# Residue replacements in an antibody Fv designed against a helix-turn-helix protein

The target is a helix-turn-helix domain-containing protein from Sphingomonadales.

Target sequence: MPPRSGHPLHEANLPEPISMRINDACRFTGISRSTLYLLIASGDIEIIKLGASTLVVTESLRRFVNEKRRRAS

Starting Fv, numbered sequentially along each chain: VH: EVQLQQSGVELVRAGSSVKMSCKASGYTFTDYLMNWVKQRPGQGLEWIGYNNPRRGFIAYNEKFKGKTTLTVDKSSSTAYMQLRSLTSEDSAVYFCARSLIAERGLAMDYWGQGTTLTVSS VL: DIQMTQIPSSLSASLGDRVSISCRASQDLYNIVNWYQQKPDGTIKLLIYFASKLASGVPSRFSGSGSGTDYSLTISNLEQEDIATYFCQQVYLQPWTFGGGTKLEIK

Folding the sequences together gives this model.
């Protein structure tokens, strides 16, 4: 049984974000910051510019990782 | 044996267009970017752009937008660059070069032999 | 555009020498810098990627270093085959730009 008494529920119940900041994308995928920038530069990872902020499209991260898994088999 | 074999020397008149080719062999064409680089005599290297054949994504140096069109034919593993409205400033050697994967810095590890373009007035 | 200032523009050295070529960027590159060798016949090959990592098949007398805005290529124990023009390249921000080149000659 999960520890329910005295503990809040896990924040993992939140829906998956449509996009995320670079640091979060690194944590989400395990990809280094410099490699992620290069994947953005090559067009393999999609971004959205919002003023000075750069947001990484979550679906492009999933697509990239999934394609790497299939090619590695 | 990775090879990038470029089309031969081009001598063309000002105002016309030219399309040069870069045929890749020895690797999976869609796994790497294909870049184009210009070198005028006695000058350095100038990045024109790339095609990402897996994504169908193309990036251009803004300086060359409107001058160049980059395409690929995945079935023949061939990249193409068309230059239009040619002037004497377009006379140069043009290289194709593949980029390594992002983990290797997108570094251009194999280069074609270059195509020499001479534009006459 | 990111400016890549490469110095010196030309360099004359003796066999066995240790030489260094400098590349300074107009902004931080986060080590996303590559180095290339162009032989006199015009052929180009990769030497160094990610500022300091040796490309496959490149002799260990080549090394790269630097961070931030300042990067360098060092050739130890200079050999006749090292006669070439050397270029740095940034891949951090498009348009990707090269340094102006360093022509190395053996005296």
């Amino acid at each position: 049984m999960p520890p329910r008494s005295g503990h809040p529920l896990h924040e993992a119940n939140l829906p998956e974000p449509i996009s995320m900041r670079i640091n979060d994308a690194c944590r989400f995928t395990g990809i280094s910051r410099s490699t992620l920038y290069l994947l953005i530069a090559s067009g393999d990872i999609e971004i959205i510019k919002l003023g000075a902020s750069t947001l990484v499209v979550t679906e492009s991260l999933r697509r990239f990782v999934n394609e790497k898994r299939r090619r590695a088999s | 044996e990775v090879q990038l074999q470029q089309s031969g020397v081009e001598l063309v008149r000002a105002g016309s267009s030219v399309k040069m080719s870069c045929k890749a062999s020895g690797y999976t064409f869609t796994d790497y970017l294909m870049n184009w680089v210009k070198q005028r005599p006695g000058q350095g290297l100038e990045w024109i752009g790339y095609n990402n054949p897996r994504r169908g994504f193309i990036a251009y140096n803004e300086k060359f937008k409107g001058k160049t069109t980059l395409t690929v034919d995945k079935s023949s593993s061939t990249a193409y660059m068309q230059l239009r409205s040619l002037t004497s400033e377009d006379s140069a050697v043009y290289f194709c070069a593949r980029s390594l994967i992002a983990e290797r810095g997108l570094a251009m590890d194999y280069w074609g032999q270059g195509t020499t373009l001479t534009v006459s007035s | 555009d990111i400016q890549m200032t490469q110095i010196p523009s030309s360099l004359s050295a003796s066999l066995g020498d240790r030489v260094s070529i400098s590349c300074r960027a107009s902004q931080d590159l986060y080590n996303i810098v590559n180095w290339y060798q162009q032989k006199p016949d015009g052929t180009i090959k990769l030497l160094i990627y990610f500022a300091s990592k040796l490309a496959s098949g490149v002799p260990s007398r080549f090394s790269g270093s630097g961070s931030g805005t300042d990067y360098s290529l060092t050739i130890s124990n200079l050999e006749q085959e090292d006669i070439a023009t050397y270029f740095c390249q940034q891949v951090y921000l498009q348009p990707w730009t090269f340094g102006g080149g360093t022509k190395l000659e053996i005296k």

All structures, and all verdicts on whether a replacement strengthens, weakens or maintains binding, are computed rather than measured.

## 1. H:L33Y and H:F57W

The first design combines H:L33Y with H:F57W and ranks far lower than the starting Fv, which remains the incumbent. (H: and L: mark the binder's heavy and light chains; target residues have no prefix.) Originally, H:L33 in CDR-H1 rests against S42, and H:F57 in CDR-H2 covers G43, where a target helix gives way to a loop. The variant cannot be placed reliably on the target. Both side chains grow, so crowding is plausible, though either could be responsible.

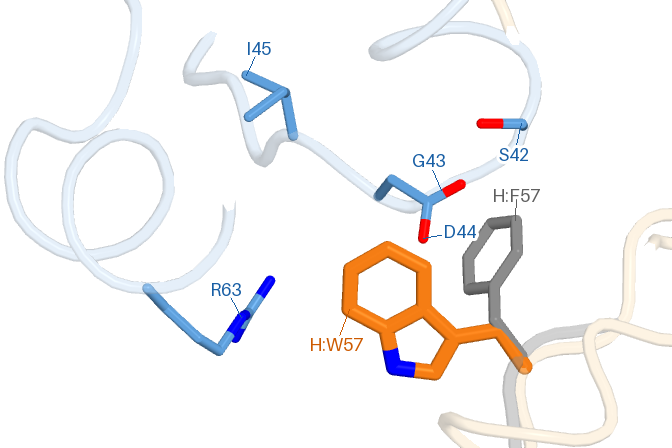
H:F57W is overlaid on the earlier pose near S42, G43, D44, I45 and R63, with the old side chain gray, the new one orange and target residues blue. In every panel, a dashed line is a polar contact in that particular model; the text counts only contacts that most of the models share.

## 2. H:D31S and H:E103L

With H:D31S and H:E103L, the design underperforms the incumbent in silico. H:D31 forms a salt bridge with R71, while H:E103 in CDR-H3 pairs with K68 and touches T35. Neither serine nor leucine can offer a negative charge to those basic residues. That loss may explain the decline, but the variant has no dependable bound structure to confirm it.

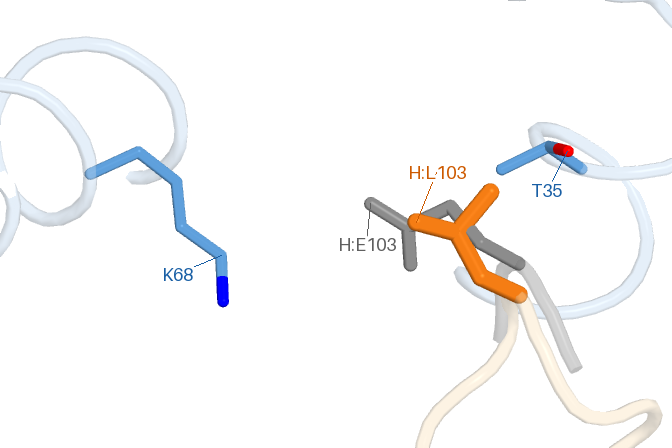
H:E103L is shown with target residues T35 and K68.

## 3. H:A102V, L:Y30L and L:Q94H

Together, H:A102V, L:Y30L and L:Q94H come out ahead in the prediction, and all three pass into the new incumbent. H:V102 keeps the alanine's contacts with L38 and L39 while offering these leucines more nonpolar surface. In CDR-L1, L:L30 settles against S34 and Y37, whereas the tyrosine had no stable partner. In CDR-L3, L:H94 retains the glutamine's hydrogen bond to the A41 backbone and also packs against that residue.

Elsewhere, H:Y50 and H:L106 gain packing against A41, H:Y50 adds a hydrogen bond to the G43 backbone, and L:V91 loses touch with L38. A closer fit around the helix end probably helps, although no single replacement can be credited.

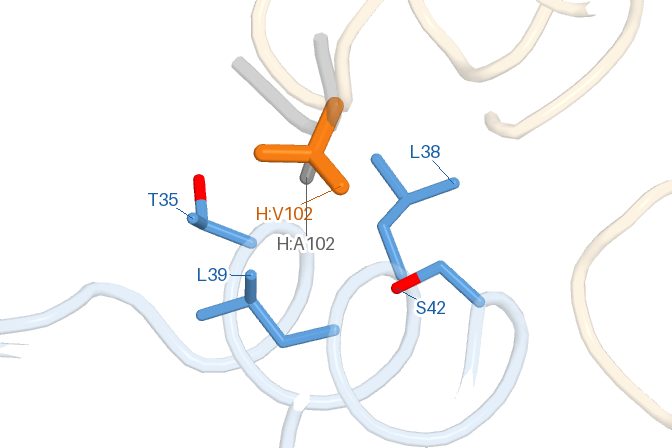
H:A102V appears beside T35, L38, L39 and S42.

## 4. L:L93M and L:W96F

The design bearing L:L93M and L:W96F ranks higher and becomes the incumbent. Neither leucine nor methionine at L:93 engages the target consistently, and L:F96 lies against A41 as the tryptophan did. The one new contact is on the other chain, where H:R55 now packs against D44. A smaller ring at L:96 may let the loops settle differently, but the contacts do not clearly explain the gain.

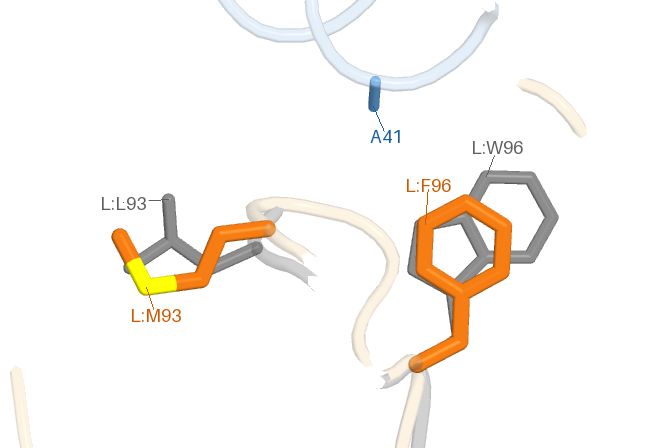
L:W96F and L:L93M are drawn with target residue A41.

## 5. L:I32F and L:F50Q

Introducing L:I32F and L:F50Q puts the design far behind in the prediction. In the incumbent, L:I32 and L:F50 both press against S34 and L38, a helical turn apart. No credible complex emerges for the variant. Phenylalanine may be too bulky at L:32, and polar glutamine may cover L38 less well than an aromatic ring, but the two effects cannot be separated.

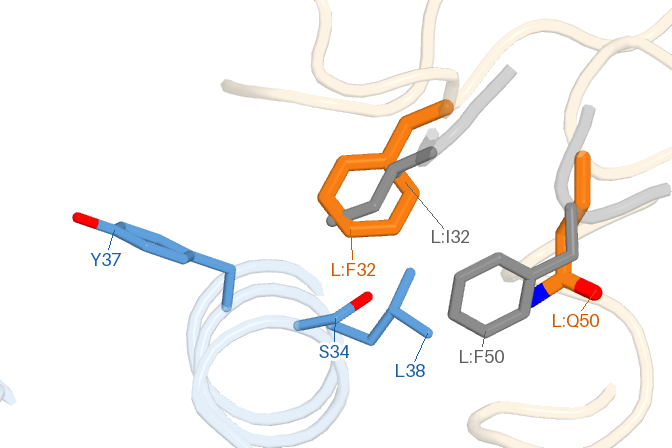
L:I32F and L:F50Q are shown near S34, Y37 and L38.

## 6. H:L100N and L:A55Q

The pair H:L100N and L:A55Q ranks about level with the incumbent and is not carried forward. Neither position, in CDR-H3 and CDR-L2 respectively, makes lasting contact with the target before or after replacement. This probably explains why both tolerate a polar amide: lying in a CDR does not necessarily put a residue in the interface.

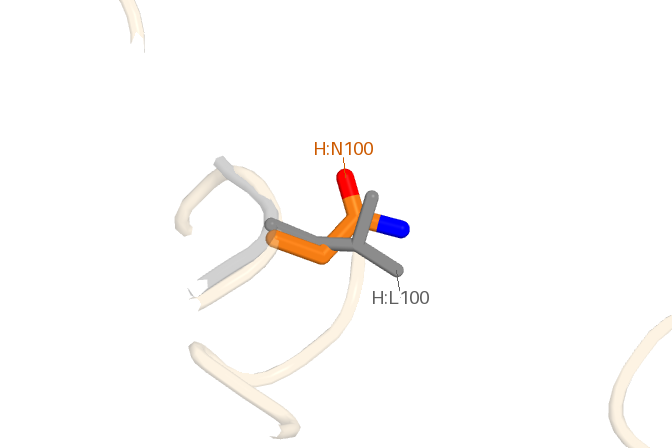
H:L100N is shown with no target residue close enough to draw.

## 7. H:Y50W and L:F96L

A design with H:Y50W and L:F96L ranks lower than the incumbent. H:Y50 in CDR-H2 lies against A41 and S42 and forms hydrogen bonds with the backbone of A41, S42 and G43. Tryptophan preserves the packing but bonds only to A41, suggesting that its ring NH cannot fully stand in for the tyrosine hydroxyl. Meanwhile, L:L96 loses the phenylalanine's contact with A41. Either loss could matter, and renewed contact between L:V91 and L38 does not compensate.

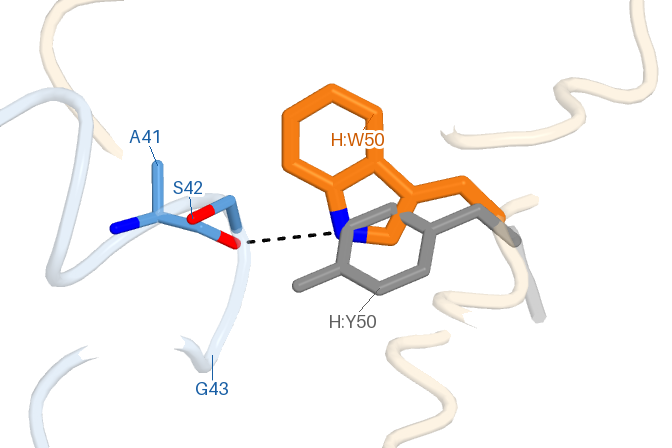
H:Y50W appears with A41, S42 and G43.

## 8. L:L30S and L:F96L

Combining L:L30S with L:F96L gives a design that underperforms by a wide margin in silico. The incumbent's L:L30 lies across R33, S34 and Y37, and L:F96 meets A41; the variant's placement is uncertain. Small, polar serine would cover little of the leucine's patch. Because design 7 also contains L:F96L and falls less far, the serine probably contributes, although it is not tested alone.

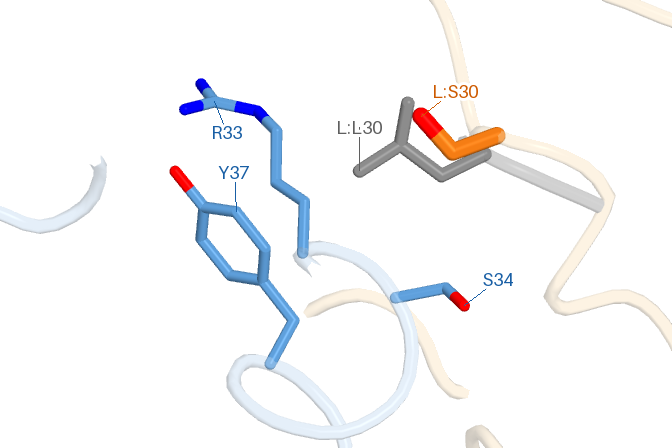
L:L30S is superimposed on the earlier pose beside R33, S34 and Y37.

## 9. H:Y50L and L:I32V

With H:Y50L and L:I32V, the Fv ranks far lower. Leucine at H:50 has neither the ring that covers A41 and S42 nor a hydroxyl for the target backbone. Valine shortens the L:32 side chain that reaches S34 and L38. Either change could loosen the fit, which remains an inference because no trustworthy complex is predicted.

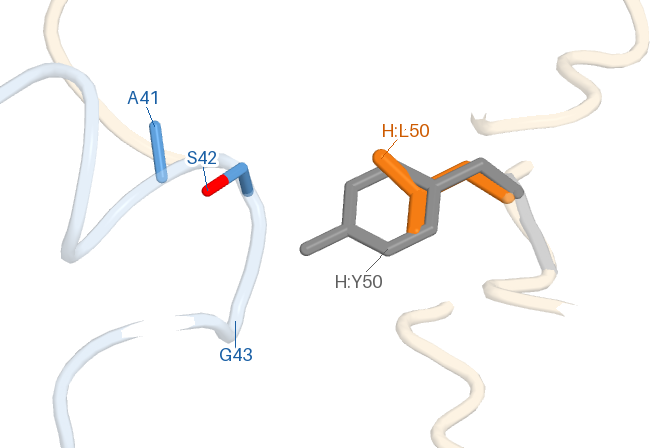
H:Y50L is laid over the earlier pose with A41, S42 and G43.

## 10. H:L33R, H:G105Y and H:L106V

The triple replacement H:L33R, H:G105Y and H:L106V comes out far behind in the prediction. Beforehand, H:L33 contacts S42, H:G105 only grazes L38, and H:L106 nestles among L38, A41 and S42. The variant finds no well-defined position on the target. A long charged side chain at H:33, a large ring in place of flexible glycine, or shorter reach at H:106 could each disturb this compact region.

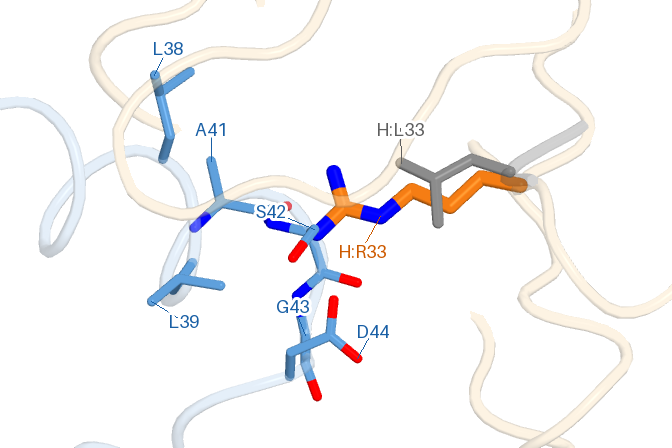
H:L33R is overlaid on the earlier pose near L38, A41, S42 and D44.

## 11. H:D31E, H:N52F and H:G105T

The design carrying H:D31E, H:N52F and H:G105T greatly underperforms in silico. Its contacts cannot be assigned with confidence. Glutamate keeps the charge that pairs H:D31 with R71, so it seems the mildest change. Phenylalanine, however, cannot reproduce the hydrogen bond from H:N52 to the S42 backbone, and threonine may restrict CDR-H3 where the glycine brushes L38.

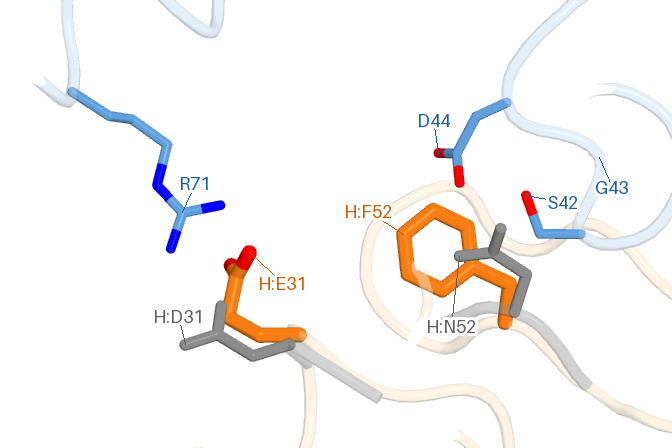
H:N52F and H:D31E are placed on the earlier pose with S42, G43, D44 and R71.

## 12. H:N52Y and H:L106H

Pairing H:N52Y with H:L106H leaves the design ranked far below the incumbent. No reliable binding geometry results. The compact amide that bonds to the S42 backbone again gives way to a ring, while a more polar histidine replaces the leucine against L38, A41 and S42. Both aromatic replacements at H:52 accompany large drops, consistent with limited room there, though neither occurs alone.

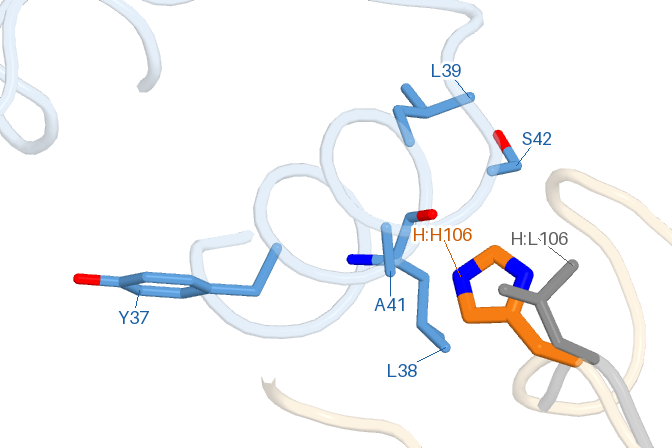
L38, A41 and S42 are among the target residues drawn with H:L106H, overlaid on the earlier pose.

## 13. H:Y50S, H:L106F and L:L30V

Together, H:Y50S, H:L106F and L:L30V fall far behind in the prediction. With no convincing model of the complex, only the old contacts offer clues. Serine has a hydroxyl but probably cannot reach the backbone from A41 to G43 as tyrosine does. Phenylalanine may overfill the H:106 site beside L38, and valine may fall short of the R33, S34 and Y37 patch.

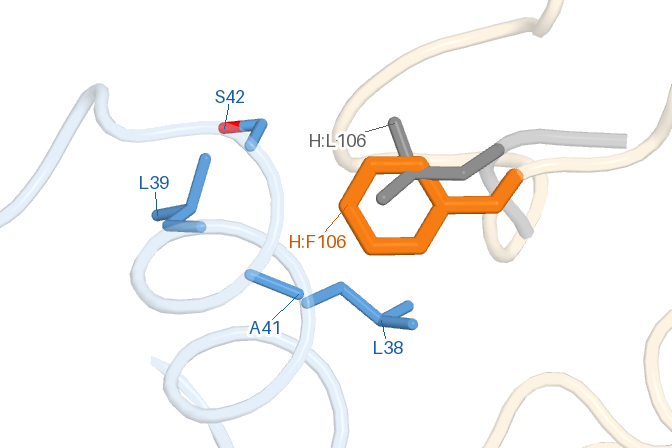
H:L106F is shown among L38, L39, A41 and S42.

## 14. H:Y50F and H:R54E

The Fv with H:Y50F and H:R54E underperforms the incumbent in silico. H:F50 still lies against A41 and S42 but, lacking the hydroxyl, loses the backbone hydrogen bonds. Reversing the charge at H:54 exchanges one likely repulsion for another: arginine sits near R71, whereas glutamate sits near D44 and E67. H:F57 also gains contact with S42, and H:L106 loses A41. The missing bonds and the clustered acids are both plausible causes.

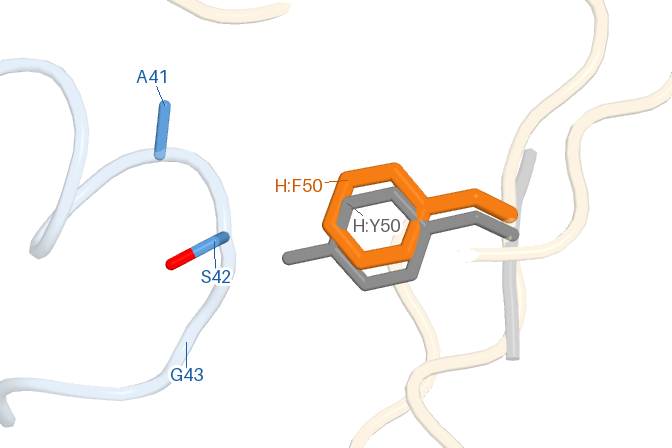
H:Y50F is drawn beside A41, S42 and G43.

## 15. H:A107G and L:Y92L

With H:A107G and L:Y92L, the design outperforms the incumbent in silico and takes its place. H:107 has no persistent target contact as either alanine or glycine, and L:L92 rests against Y37 as the tyrosine did. The contacts therefore leave the gain unexplained. Leucine might fit the target's ring more comfortably, or glycine might relax CDR-H3.

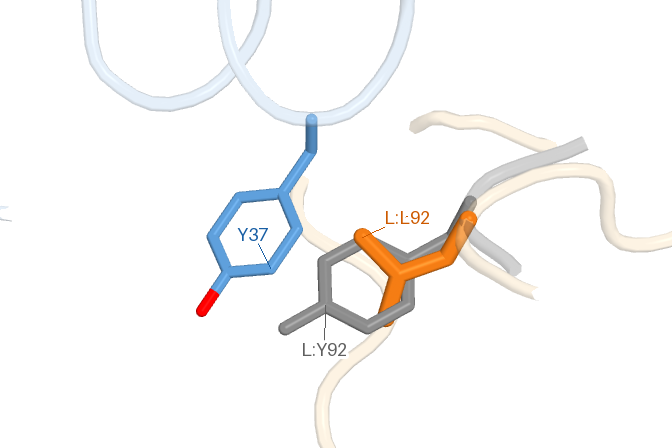
L:Y92L appears with target residue Y37.

## 16. H:R54K, H:L100S and L:A55H

The combination of H:R54K, H:L100S and L:A55H comes out roughly even in the prediction, so the incumbent stays. In that incumbent, H:R54 forms a salt bridge with D44 while lying near the positive R71. Lysine gives up both the attraction and the repulsion, which may offset each other, and H:E103 regains its salt bridge with K68. H:100 and L:55 again have no consistent target partner.

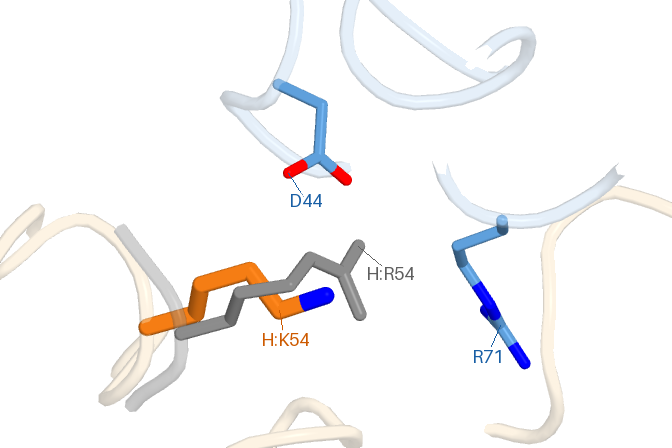
H:R54K is shown with D44 and R71.

## The resulting Fv and what the target favors

Design 15 is the best overall, carrying H:A102V, H:A107G, L:Y30L, L:Y92L, L:L93M, L:Q94H and L:W96F. It ranks far higher than the starting Fv, and its interface is predicted with moderate confidence.

Final sequence: VH: EVQLQQSGVELVRAGSSVKMSCKASGYTFTDYLMNWVKQRPGQGLEWIGYNNPRRGFIAYNEKFKGKTTLTVDKSSSTAYMQLRSLTSEDSAVYFCARSLIVERGLGMDYWGQGTTLTVSS VL: DIQMTQIPSSLSASLGDRVSISCRASQDLLNIVNWYQQKPDGTIKLLIYFASKLASGVPSRFSGSGSGTDYSLTISNLEQEDIATYFCQQVLMHPFTFGGGTKLEIK

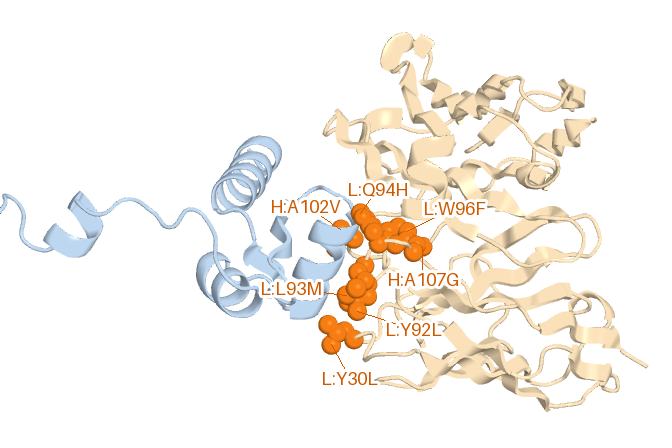
The whole final complex shows the target in pale blue and the binder in pale orange, with side chains that differ from the start as orange spheres.

The predictions favor a binder that forms hydrogen bonds with the target backbone from A41 to G43, using tyrosine at H:50, asparagine at H:52 and histidine at L:94. At H:50, both ring and hydroxyl appear useful: designs with other aromatic residues rank lower, and those without a ring far lower. H:L33, H:F57 and L:F96 supply the surrounding nonpolar packing.

Along the helix, the favored side chains are mostly medium-sized and hydrophobic. H:V102, H:L106 and L:I32 gather around L38, leucines at L:30 and L:92 meet Y37, and the ring of L:F50 covers S34. A positive charge suits the acidic patch, where H:R55 pairs with D44 and E67.

The predictions argue against bulkier residues at H:33, H:52 and H:57, shorter ones at L:30, leucine at L:96, and departures from H:L106 or L:I32. They also discourage an acid at H:54 and removal of the acids at H:31 and H:103, although the salt bridges of those two are absent from the final model. H:100 and L:55 appear tolerant. Because every design changes several residues at once, each of these preferences is inferred from combinations.